Designing a minibinder against silicatein

The target is silicatein from Petrosia ficiformis.

Target sequence: LPETVDWRTGGAVTHVKDQLRCGCSYAFAAVGALEGAAALARGRTASLSEQNVLDCSVPYGNHGCSCEDVNNAFMYVIDNGGLDTTSSYPYVSRQYYCKFKSSGVGATATGIVTISSGDESSLESALATAGPVAVYIDASHSSFQFYKYGVLNVPNCSRSKLSHAMILIGYGTTSSKKYWLLKNSWGPNWGISGYIKMSRGMSNQCGIATYASFPTL

Starting binder: MELSKEKIEKFKQEAIKEKGEDYFKPENALHGFYVVSQFFLEKIKEIGIETTEEEFQKWFVEKKKEIF

Folding the sequences together gives this model.
């Protein structure tokens, strides 16, 4: 495997988005993983609609701005025959009725791959070979919420009480600290231009490998 | 750094008015914590209270239950 991976250099990652007042990180993580898979399959990426997921995945177990599950979002995309682009279905940061249009589809999916829970080696391999991966972490500690630079190390982070979904887009080492590179959905002013480096190889710190998945096209 | 209880409540109500009450809902607790913290920091600067980011962050964590 490569020593360093950053899918931004390959064009598989769209701009940093902002979920705003809506508790729907699952939608942003699912869409980011799908954007990555679609870009790898077609050689370029288009921004895909989190609003489409937000409005239309309720029958799959999601609750709009009241959270839920990345895999429920993937199931919607698979069953529905696709997900609209952002330009076709813009984000409005609140749940509304489903306005999916088949003419606006930017990507499809046929399956879901899940990572063995807690297995950082399998997560590293999946990320390096398949592209961006949707992950959950324990983001409940203020050091995450106030993150600004460096490799975040939170020794008392839970590995099982996960609270926030994000898009894993890379890994590497800086100043002898191994990290995971993740894209957040809190806008570009948070963290390092909307990104965070979190400790890697520290016994699944913050549960980053506990509930990870990506779509197949 | 310290703010009176009345000033904290005033900033909270201003945050609700300008950012929206949805940032105070349980389902937005993580993002809301960040957004409201940035709002409070701006308000503290506007009234002339000097603080480091570290000092502010520690204070804001201590006041979490009062604000949210």
């Amino acid at each position: 495997l490569p020593e360093t991976v950053d899918w931004r250099t390959g064009g598989a990652v769209t701009h940093v988005k902002d979920q705003l007042r809506c508790g729907c990180s699952y939608a942003f993580a699912a869409v980011g993983a799908l954007e990555g898979a679609a870009a790898l399959a077609r050689g370029r990426t288009a921004s895909l609609s989190e609003q489409n997921v937000l409005d239309c995945s309720v029958p799959y177990g999601n609750h709009g701005c009241s959270c839920e599950d990345v895999n429920n979002a993937f199931m919607y995309v698979i069953d529905n025959g696709g997900l609209d682009t952002t330009s076709s279905y813009p984000y409005v940061s609140r749940q509304y009725y489903c306005k999916f249009k088949s003419s606006g589809v930017g990507a499809t999916a046929t399956g879901i791959v899940t990572i063995s829970s807690g297995d950082e080696s399998s997560l590293e391999s999946a990320l390096a070979t398949a592209g961006p991966v949707a992950v959950y972490i324990d983001a409940s500690h203020s050091s995450f919420q106030f993150y600004k630079y460096g490799v975040l190390n939170v020794p008392n982070c839970s590995r099982s009480k996960l609270s926030h979904a994000m898009i894993l887009i890379g890994y590497g080492t800086t100043s002898s600290k191994k990290y995971w590179l993740l894209k957040n959905s809190w806008g570009p002013n948070w963290g390092i231009s909307g990104y965070i480096k979190m400790s890697r190889g520290m016994s699944n710190q913050c549960g980053i490998a506990t509930y990870a998945s990506f779509p197949t096209l | 750094m310290e703010l009176s209880k009345e000033k904290i409540e005033k900033f909270k109500q201003e945050a609700i008015k300008e950012k929206g009450e949805d940032y105070f809902k349980p389902e937005n607790a993580l993002h809301g914590f960040y957004v409201v913290s940035q709002f409070f920091l701006e308000k503290i600067k506007e009234i002339g209270i000097e603080t480091t980011e570290e000092e502010f962050q520690k204070w804001f964590v201590e006041k979490k239950k009062e604000i949210f």

All structures and all effects of substitutions described here are computed predictions, not measurements.

1. Problem: What does L30T, in the binder's second helix, do to binding? Solution: Predicted binding is essentially unchanged, and the starting design remains the parent. Leucine lies against target A139, S140, S163 and W186. Threonine trades S140 and S163 for F144 and Q145 and hydrogen-bonds to the A139 backbone, so gains and losses may cancel.

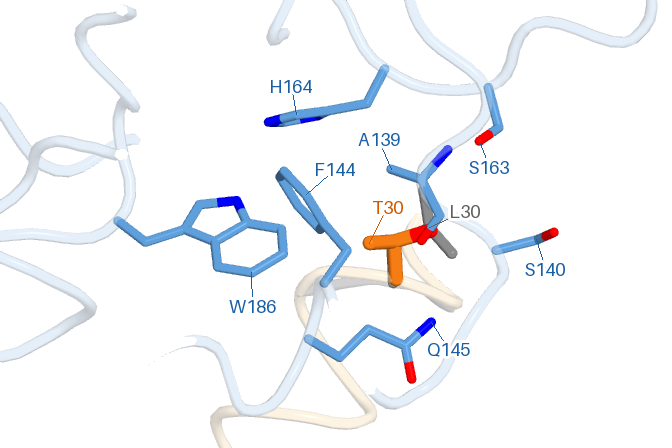
L30T near target A139, Q145 and W186, with the old side chain gray, the new one orange and target residues blue. Each close-up shows one of several predicted models, with close polar atoms joined by dashes; only those that persist from model to model count as bonds in the text.

2. Problem: How does E53H, in the third helix, fare? Solution: It is predicted to impair binding and is dropped. Histidine still touches target K148 but loses glutamate's salt bridge, suggesting that the negative charge matters beside this lysine.

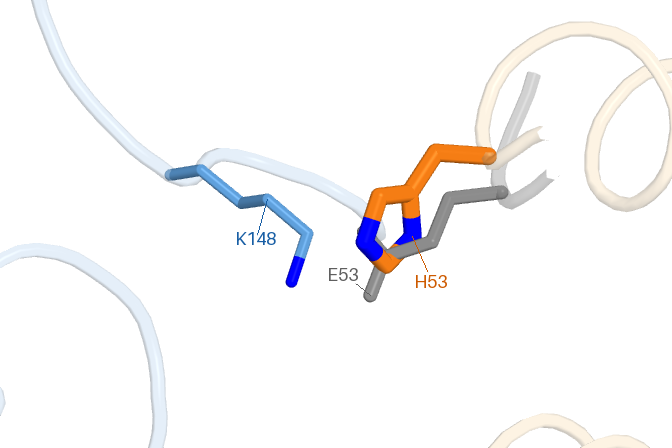
E53H beside target K148.

3. Problem: What follows from F33T in the second helix? Solution: The design is a poorer predicted binder, so F33 stays. Both side chains meet target Q145 and F146, but a small threonine probably covers them less well than an aromatic ring.

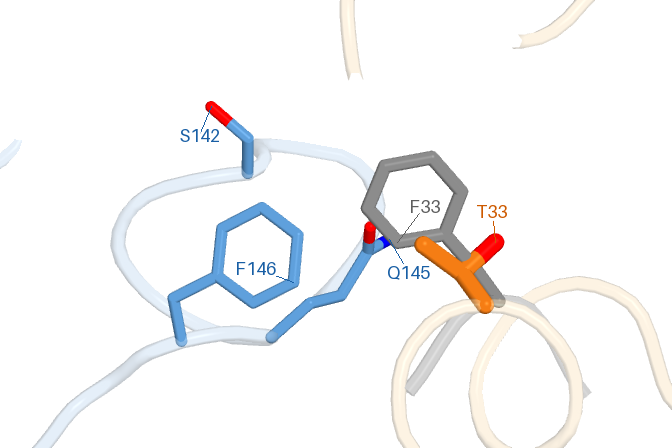
F33T with target S142, Q145 and F146.

4. Problem: Y23F removes a hydroxyl from a binder loop. Does it matter? Solution: Expected affinity hardly moves, and the parent keeps Y23. The ring still rests on target L20 and R21. The hydrogen bond to the R21 backbone disappears, as does binder D22's salt bridge to R21, so both appear dispensable here.

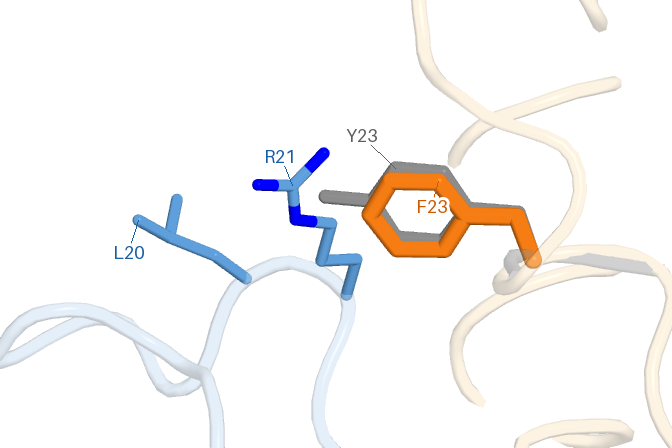
Y23F against target L20 and R21.

5. Problem: What happens when Y34W enlarges a ring on the second helix? Solution: It is predicted to improve binding, and this design becomes the parent. Tryptophan retains tyrosine's contacts with target W186 and W190 and also reaches N189. Its broader ring may cover this aromatic patch more fully in this parent.

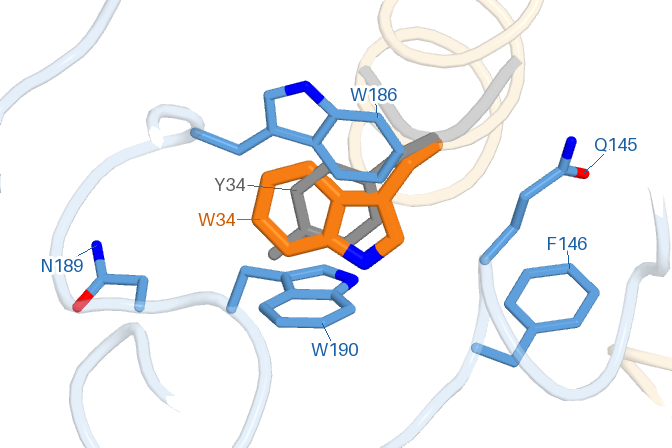
Y34W among target W186, N189 and W190.

6. Problem: How does L30S compare with the new parent? Solution: It brings a predicted gain and is carried forward. Serine gives up leucine's contacts with target S140 and S163 but hydrogen-bonds to Q145 and the A139 backbone. Nearby, binder W34 exchanges target W186 for F146. The Q145 bond, which threonine lacked, may explain the gain, although threonine was tested in a different parent.

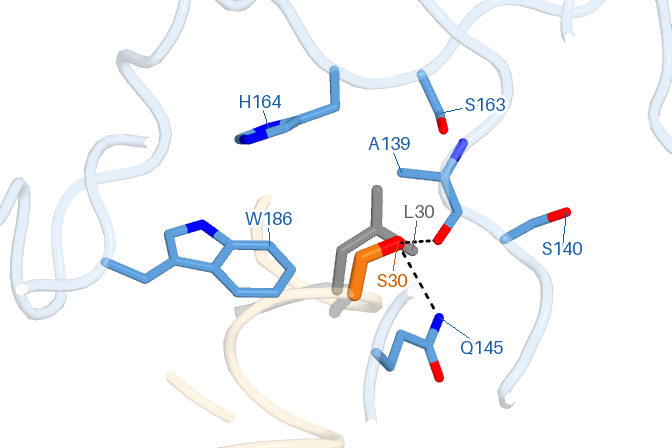
L30S with target A139, S140, Q145 and S163.

7. Problem: What is the effect of H31L, one residue along the helix? Solution: The predicted effect is negative, and H31 is retained. Histidine touches target L20 and W186 and hydrogen-bonds to the L20 backbone. Leucine meets Q19 and W186, but its side chain cannot make that bond, a likely cause of the loss.

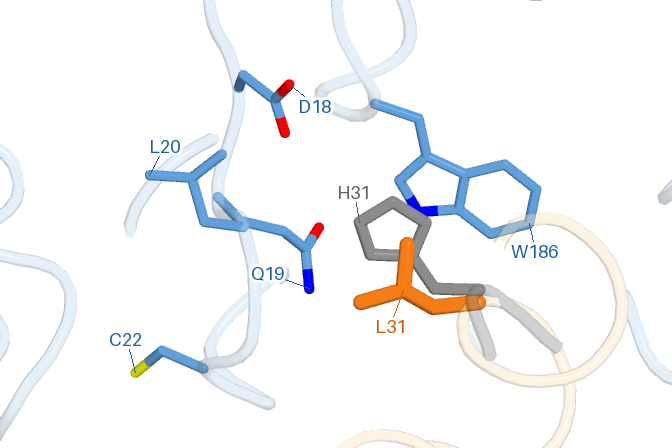
H31L near target Q19, L20 and W186.

8. Problem: E27Q neutralizes a charge in the binder's loop. What results? Solution: Predicted binding stays about level, and the parent stands. Either side chain lies against the uncharged target S66, a contact that seems not to need a negative charge.

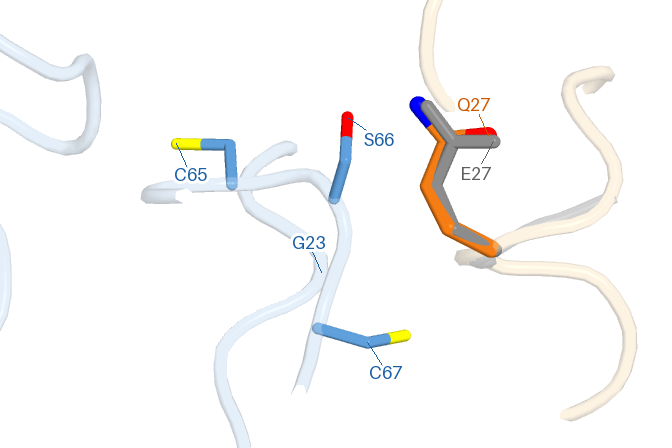
E27Q beside target G23 and S66.

9. Problem: Where does H31M leave the design? Solution: It gives a slight predicted loss and is set aside. Methionine touches target Q19, L20, R21 and W186 but lacks the bond to the L20 backbone, and binder N28 loses its bonds to the backbone of target R21 and G23. The flexible chain's wider contact may partly offset these losses.

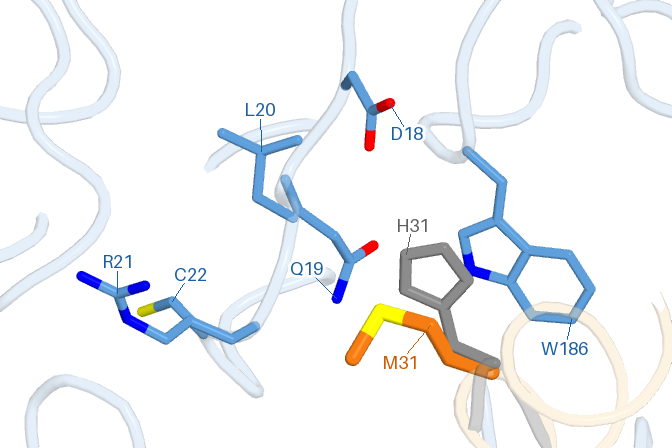
H31M among target Q19, L20, R21 and W186.

10. Problem: What does W34K do on the second helix? Solution: It is expected to reduce affinity sharply, so W34 stays. Tryptophan spans target Q145, F146, N189 and W190, whereas lysine touches only W190. A slender, charged side chain is probably a poor match for this largely aromatic surface.

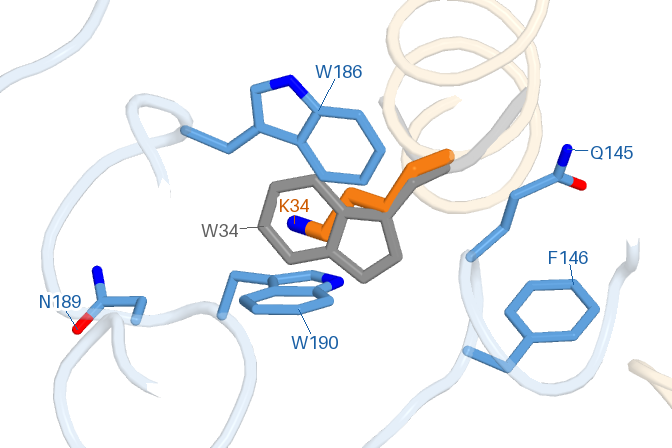
W34K with target Q145, F146, N189 and W190.

11. Problem: How does the combination Q13K+A15F+S30D perform? Solution: It is a slightly better predicted binder, and all three substitutions enter the parent. Binder positions 13 and 15, in the first helix, have no persistent target contact before or after. Aspartate loses serine's bond to the backbone of target A139, keeps the one to Q145 and adds one to S163, while binder E27 gains a bond to target S66. The new bonds may help, but no single substitution can be credited.

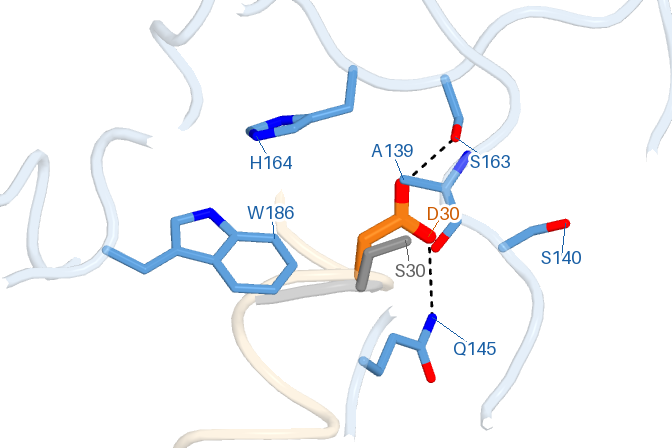
S30D near target A139, Q145 and S163.

12. Problem: What comes of Y23E in the binder's loop? Solution: The predicted loss is large, and the substitution is rejected. Tyrosine lies against target L20 and R21, but with glutamate the binder cannot be placed reliably, so its new contacts are unknown. Since phenylalanine was tolerated, the ring is probably what counts.

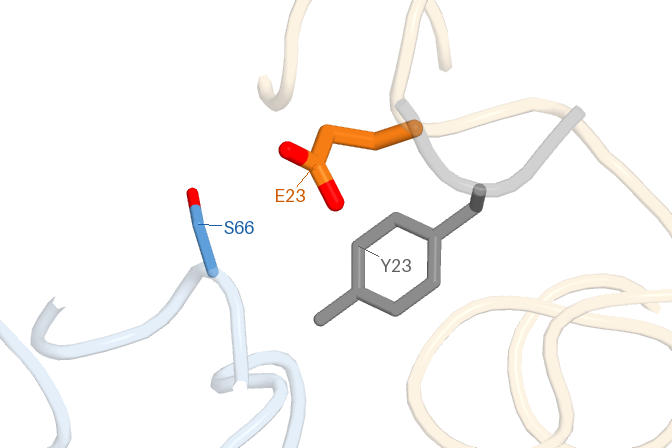
Y23E with target S66, the old binder overlaid on the new pose.

13. Problem: How does E27Q behave in the present parent? Solution: Again the predicted effect is neutral, and E27 remains. Glutamine keeps the contacts with target G23 and S66 but loses the hydrogen bond to S66, which apparently contributes little.

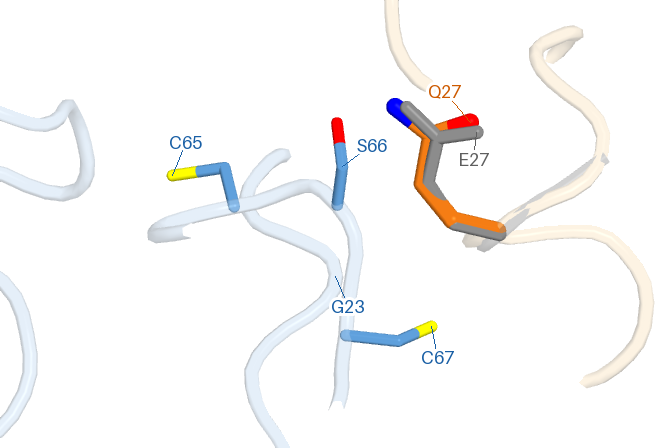
E27Q near target G23, C65, S66 and C67.

14. Problem: What does D30Y+S37L+E53W do across the second and third helices? Solution: It is predicted to impair binding severely and is discarded. Y30 touches more of the target but forfeits the hydrogen bonds to Q145 and S163. L37 meets target F146 as serine did, and W53 touches F146 and K148 without the salt bridge. The lost polar interactions plausibly outweigh the added contact, though the three effects cannot be separated.

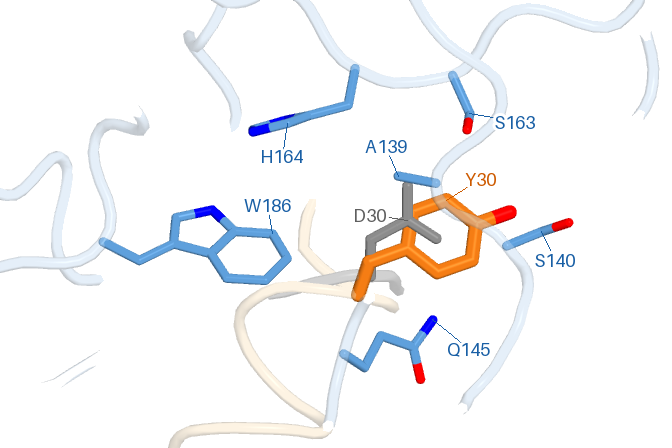
D30Y among target A139, S140, Q145, S163 and W186.

15. Problem: W34Y restores the starting residue. What happens? Solution: Predicted binding is about the same, and the parent keeps W34. Tyrosine touches target W186 and W190 in place of tryptophan's Q145, F146, N189 and W190. Tryptophan's earlier advantage may depend on other binder residues, such as the since altered position 30, but the contacts do not settle this.

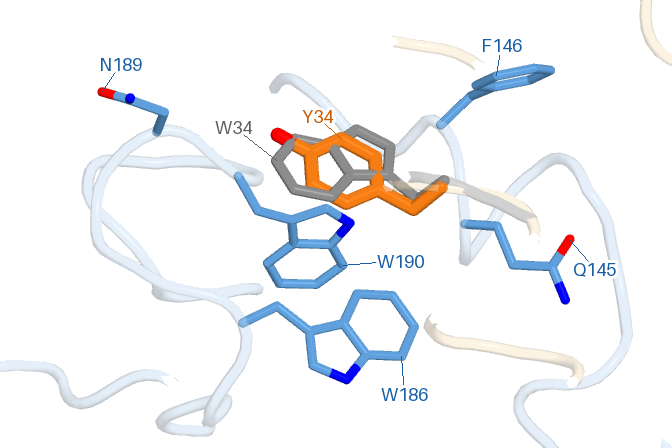
W34Y with target F146, W186, N189 and W190.

The best design carries Q13K+A15F+L30D+Y34W and is a far better predicted binder than the start, with a confidently modelled interface.

Final sequence: MELSKEKIEKFKKEFIKEKGEDYFKPENADHGFWVVSQFFLEKIKEIGIETTEEEFQKWFVEKKKEIF

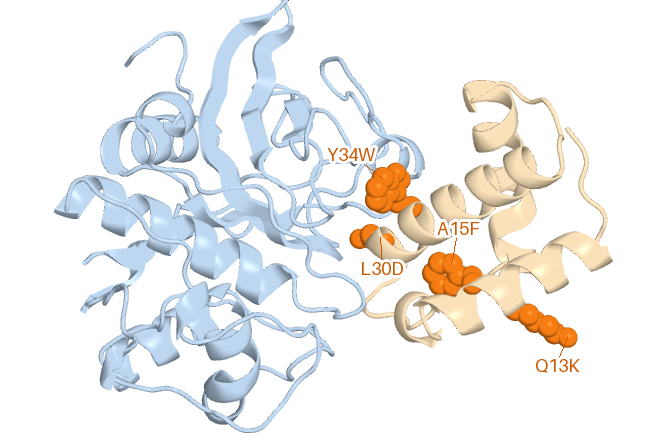
The final complex, with the target pale blue, the binder pale orange and the side chains of Q13K+A15F+L30D+Y34W as orange spheres.

What, then, does silicatein want from a binder? The predictions favor aromatic rings at three binder positions: tyrosine or phenylalanine at 23 against target L20 and R21, phenylalanine at 33 against target Q145 and F146, and tryptophan or tyrosine at 34 beside target W190. They also favor specific polar partners: a small residue at 30, serine or aspartate, that bonds to target Q145; histidine at 31 for the backbone of target L20; and glutamate at 53 opposite target K148. Binder position 27 accepts glutamate or glutamine.

The predictions argue most strongly against replacing the rings at 23 and 34 with charged side chains. They also disfavor shrinking the ring at 33 to threonine, giving up the hydrogen bond at 31 or the salt bridge at 53, and making positions 30, 37 and 53 bulkier and more hydrophobic together.